Minibinder variants against Kinase-associated lipoprotein B

Target, Kinase-associated lipoprotein B: MSTFETGSIVKGFYKTGVYIGEITACRPQHYLVKVKAVLTHPAQGDLHHPKQADVPFFHERKALAYGEQTNIPHHMVKPYDGEVPDYTESLREATAQMRAKLNEDGSEWAKRSLHNLDILEKEYFNRP

Starting binder: SFERYARRVIRRSPRRHRRPIRRLARFARSLAAGDGEDAPTFALAMFYQGLQELMEEVQRRQQQ

Predicted starting complex, target first:
């Protein structure tokens, strides 16, 4: 079955982030998804100037918070078969994975993205 | 498919926006070729977000 019901635990692709969530409403074009965990942290910068650091707005994007609900188009929702990890642990792992990829990239875009991630991690994890 | 969707978006866009949209489509296509079964879905989501950001920039410039 390619459709999901309320209560289903799914993988949701929202903007540039990927989340584990619970469907709380089924709408004609979207599912309302309540966030349970983060699989992929949102990308940083300006997406219509991809991989460019010198842009007017280098966007800082926070991951959706635990329990935050958002509409996700039907085709951006996929089955999820695993256990649901702890939100804070999942966020820590997602930021660590993003940091590793940005370090491998090494571009000026990656350096600006790492700066954003440093700021975000202080907000997420209450670090000085 | 992603290519059919991107072509439709380009066709329906004002001519001045087509080059930025093509550039975004090329970036999204490179993401779709990445590893993992979710790479195409992730690439499509990235394309949607990039389009939204382009339209917001256009709107800001028209209101100034």
């Amino acid at each position: 079955m390619s459709t999901f019901e309320t209560g289903s635990i799914v993988k949701g692709f929202y903007k540039t982030g990927v989340y584990i969530g619970e469907i709380t409403a089924c709408r004609p074009q979207h599912y309302l998804v309540k966030v349970k965990a983060v699989l992929t942290h949102p990308a940083q910068g300006d997406l219509h100037h991809p991989k460019q650091a010198d842009v007017p707005f280098f966007h800082e994007r926070k991951a959706l918070a635990y329990g935050e609900q958002t509409n996700i188009p039907h085709h951006m929702v996929k089955p999820y078969d695993g256990e649901v990890p702890d939100y804070t642990e999942s966020l820590r792992e997602a930021t660590a994975q993003m940091r590793a990829k940005l370090n491998e990239d090494g571009s000026e875009w990656a350096k600006r993205s790492l700066h954003n991630l440093d700021i975000l991690e202080k907000e997420y994890f209450n670090r000085p | 498919s992603f290519e059919r969707y991107a072509r439709r978006v380009i066709r329906r866009s004002p001519r001045r926006h087509r080059r930025p949209i093509r550039r975004l489509a090329r970036f999204a296509r490179s993401l779709a070729a990445g590893d993992g079964e979710d790479a195409p879905t992730f690439a499509l989501a990235m394309f949607y977000q990039g389009l939204q950001e382009l339209m917001e920039e256009v709107q800001r410039r028209q209101q100034q």

Every structure and binding outcome here is a prediction, with no measured affinity behind it.

1. The starting binder is the parent for E53->F and L54->V, both in helix 3. Binder E53 forms a salt bridge with target R61, lies against target L47 and hydrogen-bonds to its backbone, and sits near the like-charged target D46. Binder L54 rests on target H48. The pair is predicted to weaken binding, and the variant has no reliable bound position. Losing the glutamate's polar contacts is a plausible cause, though the shorter valine may contribute.

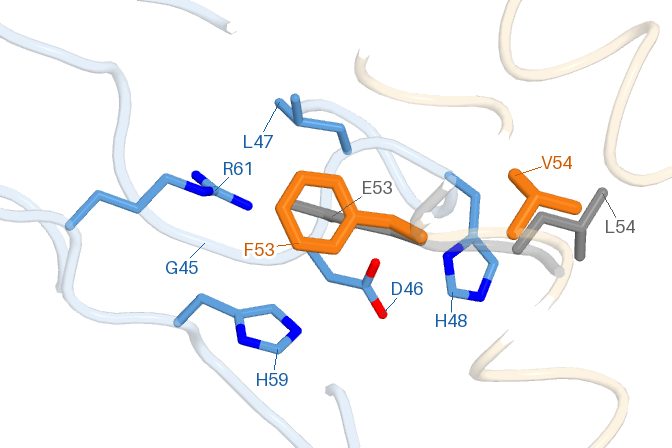
E53->F and L54->V overlaid on the parent's pose, with old side chains gray, new ones orange, and target residues including L47, H48 and R61 blue. The close-ups each come from a single predicted structure, whose polar contacts are dashed; a bond that most other predictions lack is treated as absent in the text.

2. Y48->L replaces a helix 3 tyrosine that leans on target M76. The modelled interaction gets weaker, so the parent keeps Y48. Where the leucine would sit is uncertain. Although methionine is a nonpolar partner, hydrophobicity alone seems insufficient at this binder position.

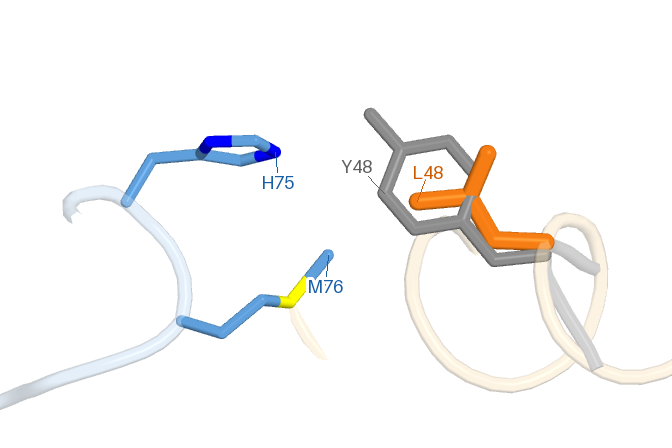
Y48->L on the parent's pose, beside target H75 and M76.

3. F27->L is combined with Y48->F. Binder F27 reaches from helix 2 to target loop residues P50 and K51, while binder Y48 meets target M76. This variant is expected to be a weaker binder and is set aside. No dependable complex emerges. Aromatic rings often stack well on proline, so losing the ring at 27 may matter, but its effect cannot be separated from removing the tyrosine hydroxyl.

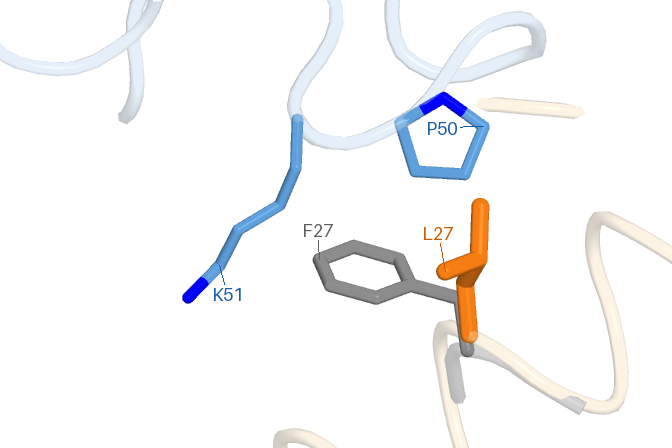
F27->L on the parent's pose, with target P50 and K51.

4. L44->V and Y48->E alter two binder residues a helical turn apart, both touching target M76. Predicted binding is essentially unchanged, and the parent stays. Binder V44 still reaches target M76, whereas E48 only grazes target H75. The tyrosine's contact therefore appears dispensable, at least in this combination.

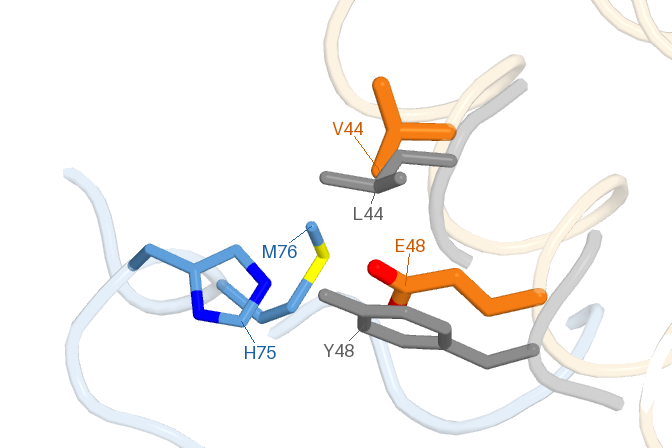
L44->V and Y48->E next to target H75 and M76.

5. E53->K reverses the charge of the binder residue that engages target R61 and L47 near target D46. The substitution is predicted to weaken binding and is dropped. The lysine's contacts cannot be assigned. A positive charge might seem to suit target D46, but the result suggests that pairing with R61 and accepting the backbone hydrogen bond matter more than relieving that repulsion.

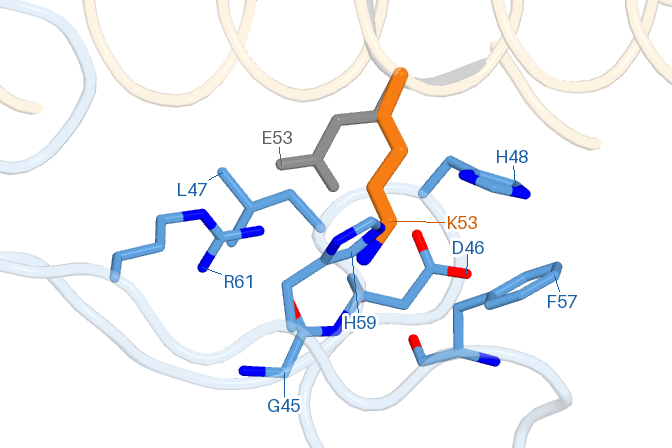
E53->K on the parent's pose, among target D46, L47 and R61.

6. Y48->T and L54->S put small hydroxyl side chains where the binder touches target M76 and H48, respectively. A weaker binder is expected, and neither substitution is kept. The bound arrangement is uncertain. Serine probably covers the target histidine less well than leucine does, though the threonine may share the blame.

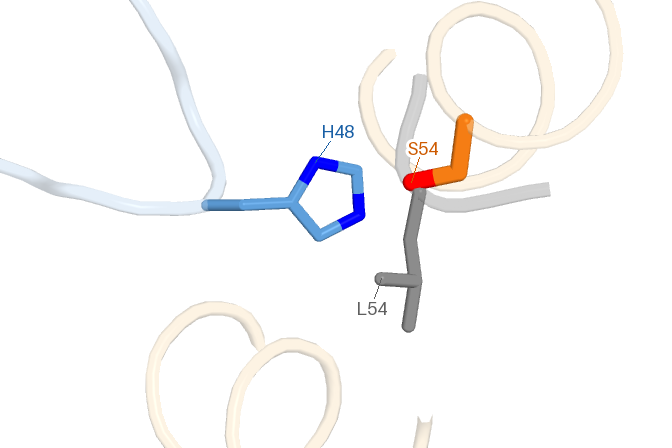
L54->S beside target H48.

7. D38->R and A45->M both fall in helix 3. Binder D38 forms a salt bridge with target K11 and touches target F13, and binder A45 sits against target M76. Modelled binding weakens, leaving the parent in place. With no trustworthy placement, two explanations remain open: arginine may repel target K11, and methionine may crowd a spot that fits alanine.

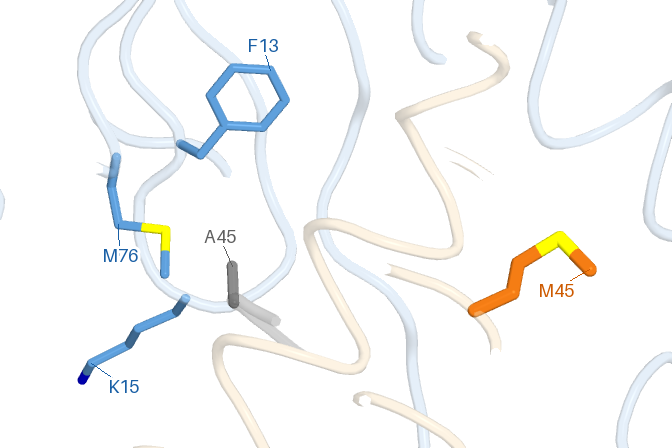
A45->M on the parent's pose, near target F13, K15 and M76.

8. Q52->R changes a binder residue with no steady target contact, and E53->H changes its neighbour, the partner of target R61 and L47. Together they are predicted to weaken binding and are discarded. The new contacts are unresolved. Histidine cannot supply the negative charge for the salt bridge, a likely cost, while the arginine's own effect is unknown.

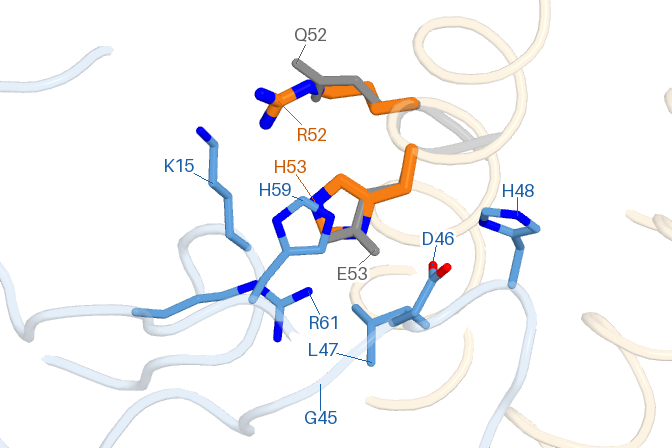
Q52->R and E53->H on the parent's pose, with target K15, D46, L47 and R61.

9. Q49->R comes with E53->D. Binder Q49 lies against target K15, T16 and L47, one turn from the glutamate that pairs with target R61. The modelled interaction gets weaker, so the parent is retained. The variant cannot be placed with confidence. Aspartate keeps the charge but may fall short of the glutamate's partners, and arginine may be unwelcome beside target K15.

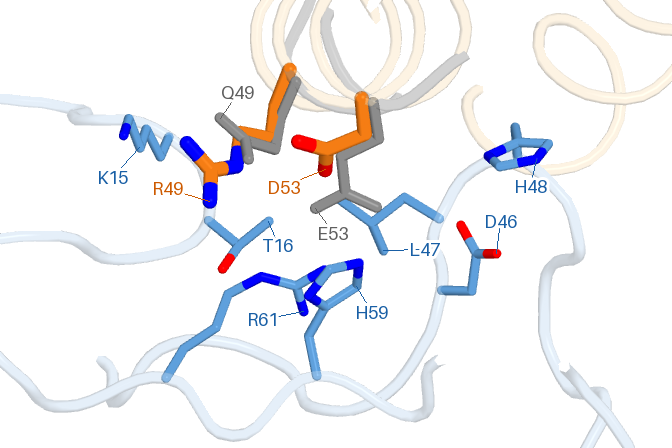
Q49->R and E53->D on the parent's pose, with target K15, T16, L47 and R61.

10. F42->E and L54->F act on separate patches: binder F42 contacts target strand residues F13 and V18, and binder L54 contacts target H48. The variant is expected to bind more weakly and is not carried forward. Its bound geometry is unclear. Burying a carboxylate against nonpolar side chains is usually costly, making F42->E the likelier cause, although it is not tested alone.

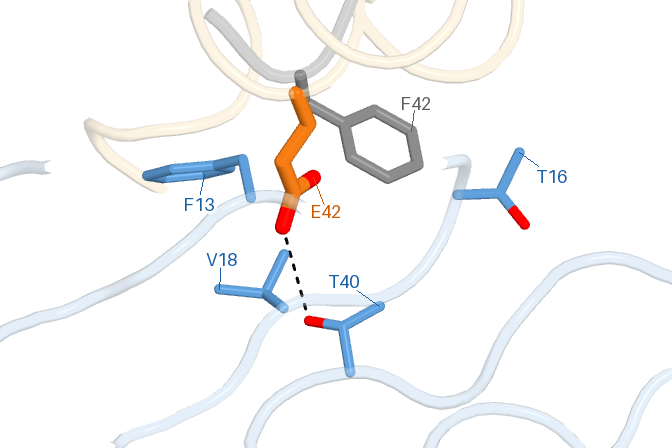
F42->E with target F13, T16, V18 and T40.

11. F27->I swaps the binder ring that lies on target P50 and K51 for a branched aliphatic side chain. Weaker binding is predicted, so F27 stays. No reliable contacts are available for the isoleucine. This single substitution suggests that the target loop prefers the reach or flat face of phenylalanine, which also fits variant 3.

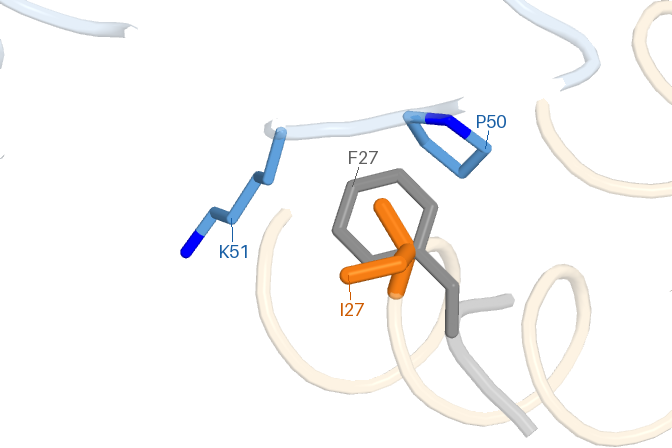
F27->I beside target P50 and K51.

12. Y48->Q and L54->F replace the binder's partners for target M76 and H48, respectively. The modelled interaction holds about level, and the parent is unchanged. Binder Q48 brushes target H75 and M76, while F54 maintains the contact with target H48. Phenylalanine thus seems tolerable at 54, which points further toward F42->E as the problem in variant 10.

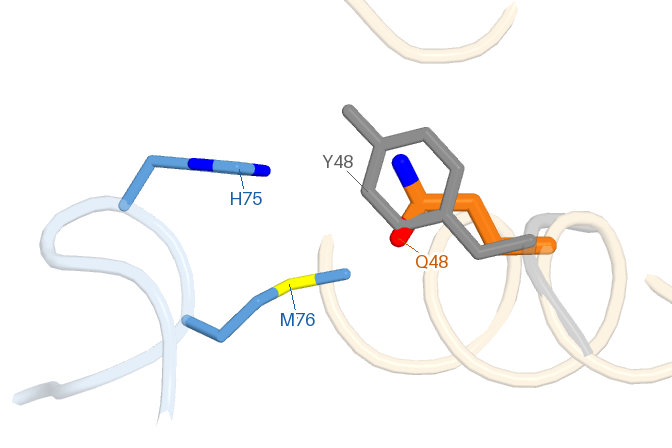
Y48->Q near target H75 and M76.

13. Y48->K and L54->Q revisit the same binder positions, facing target M76 and H48. This combination is predicted to weaken binding and is left behind. It yields no well-defined complex. As in variant 6, a polar residue at 54 may cover the histidine poorly, but the positive charge at 48 could also be responsible.

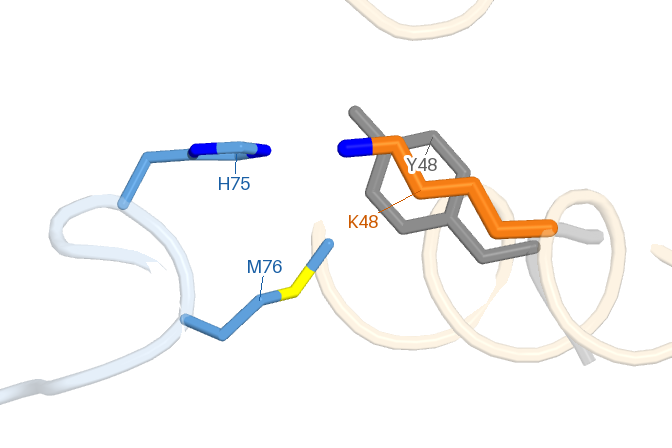
Y48->K on the parent's pose, near target H75 and M76.

14. M46->L alters the binder's contact with target T16, and E53->I replaces the glutamate bonded to target R61 and L47. The result is expected to be a weaker binder, so both are dropped. Neither new side chain can be located reliably. Isoleucine can make neither of the glutamate's polar bonds, which may mask whatever the leucine does.

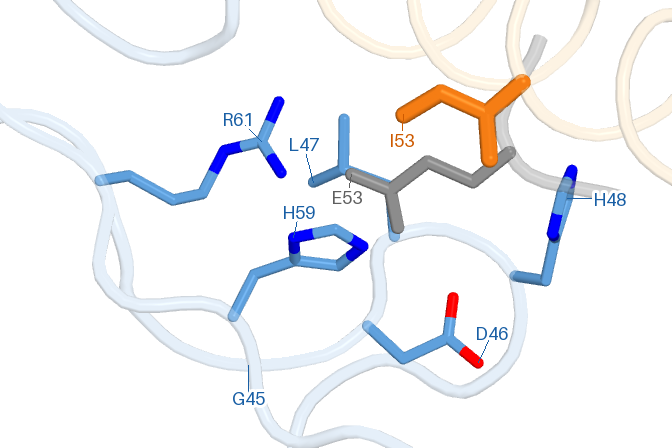
E53->I among target D46, L47, H48 and R61.

15. Q49->K and E53->K place lysines on successive turns of helix 3. In the parent, Q49 touches target K15, T16 and L47, and E53 pairs with target R61. Binding weakens in the prediction, and the parent stands. No convincing bound position is found. The loss of the salt bridge is probably compounded by positive charge near target K15 and R61.

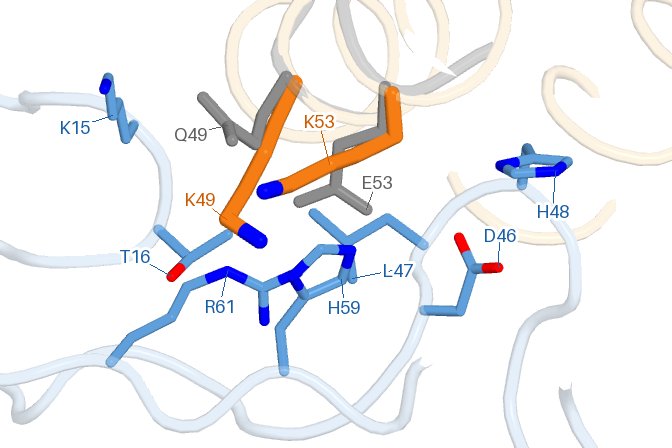
Q49->K and E53->K on the parent's pose, with target K15, T16, D46 and R61.

16. M46->V shortens the helix 3 side chain that rests on target T16. It is predicted to strengthen binding by a wide margin, and this variant becomes the parent. Binder V46 still contacts target T16, and binder F27 gains a contact with target A43. The compact, less flexible valine may let the helices settle more snugly, though these modest contact changes do not fully explain so large a gain.

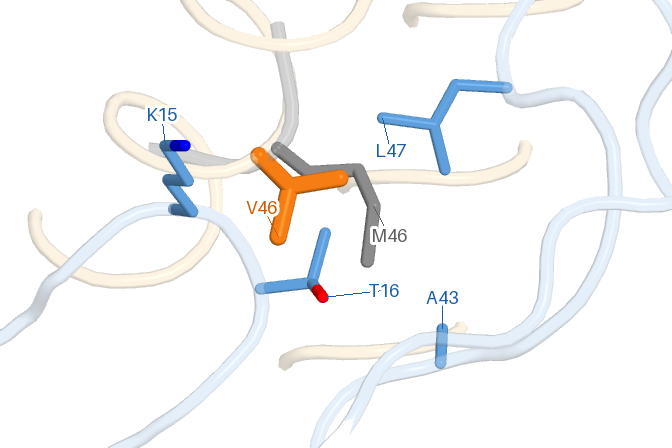
M46->V with target K15, T16, A43 and L47.

17. A45->S and Y48->Q are made on the V46 parent, where binder A45 touches target F13 and M76 and binder Y48 touches target M76. The modelled interaction gets stronger, and both substitutions carry forward. Binder S45 keeps the M76 contact and hydrogen-bonds to the backbone of target K15, while Q48 only skims M76. The new bond is the likely benefit, since serine adds a hydroxyl with little bulk, but neither substitution is tested alone.

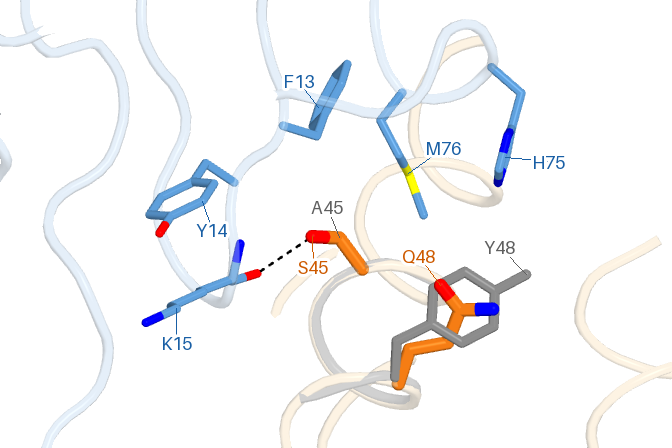
A45->S and Y48->Q with target F13, K15, H75 and M76.

18. F42->M is paired with E53->A. In this parent, binder F42 nestles among target F13, T16, G17, V18 and T40, and binder E53 retains its bonds to target R61 and L47. A far weaker binder is expected, so the parent is kept. The variant has no dependable placement. Methionine may fill the ring's broad site poorly and alanine lacks the carboxylate, but the loss cannot be divided between them.

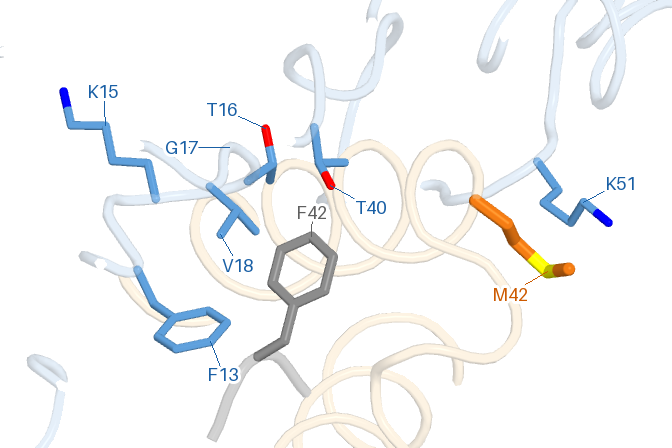
F42->M on the parent's pose, among target F13, T16, G17, V18 and T40.

19. D35->M changes a binder loop residue in faint contact with target F13 and V18, and Q49->A trims one that now touches target K15 and L47. The pair is predicted to strengthen binding and is adopted. Binder M35 lightly touches target V18 and T40, and A49 keeps only the K15 contact. Elsewhere, target K78 gains hydrogen bonds to binder T41 and the backbone of binder E37, and its packing against binder D38 gives way to a salt bridge. The benefit may be indirect, through a small adjustment around K78 that either substitution could cause.

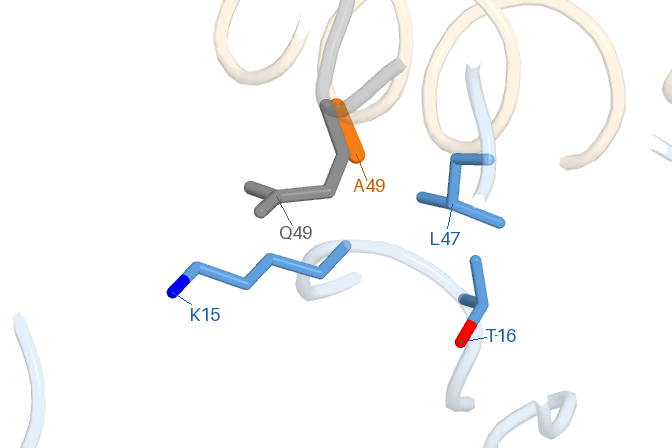
Q49->A beside target K15, T16 and L47.

Variant 19 ranks highest overall and is expected to be a far stronger binder than the start, with a confidently modelled interface. It carries D35->M, A45->S, M46->V, Y48->Q and Q49->A.

Final binder: SFERYARRVIRRSPRRHRRPIRRLARFARSLAAGMGEDAPTFALSVFQAGLQELMEEVQRRQQQ

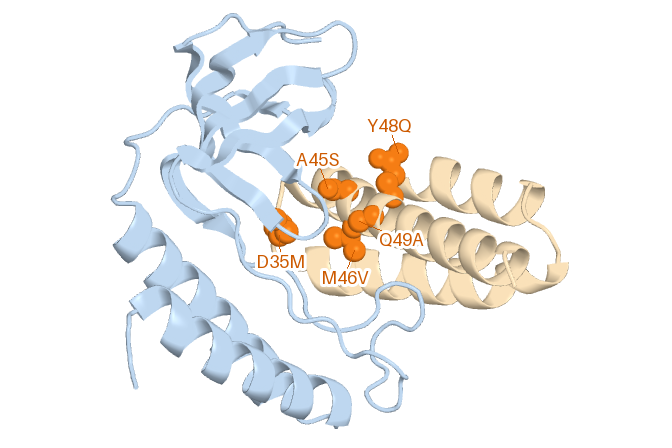
The whole final complex, with the target pale blue, the binder pale orange, and side chains that differ from the start as orange spheres.

Against this target, the predictions favor a binder whose helix 3 offers a compact, largely nonpolar middle flanked by acidic residues. On one side, binder D38 pairs with target K11 and K78, supported by T41 and the E37 backbone. On the other, binder E53 engages target R61 and the L47 backbone. Every variant replacing E53 is predicted to bind more weakly, although only lysine is tested alone.

Between them, the predictions favor phenylalanine at binder 42, over target F13 and V18, and small side chains facing target K15 and T16. Valine at binder 46 has the clearest support, while serine at 45 and alanine at 49 each arrive with another substitution. The target's loop contacts appear to suit an aromatic ring at binder 27, against P50 and K51, and a sizeable nonpolar residue at binder 54, against H48. Binder 44 reaches target M76 as leucine or valine. Binder 48 accepts glutamine or glutamate in the combinations tried, but fares worse as leucine.

The predictions argue against removing the rings at binder 27 and 42 or the glutamate at 53. Less firmly, because the evidence comes from paired substitutions, they also disfavor bulk at binder 45, polar side chains at 54, and positive charge at 38 or 49, where the target presents lysines of its own.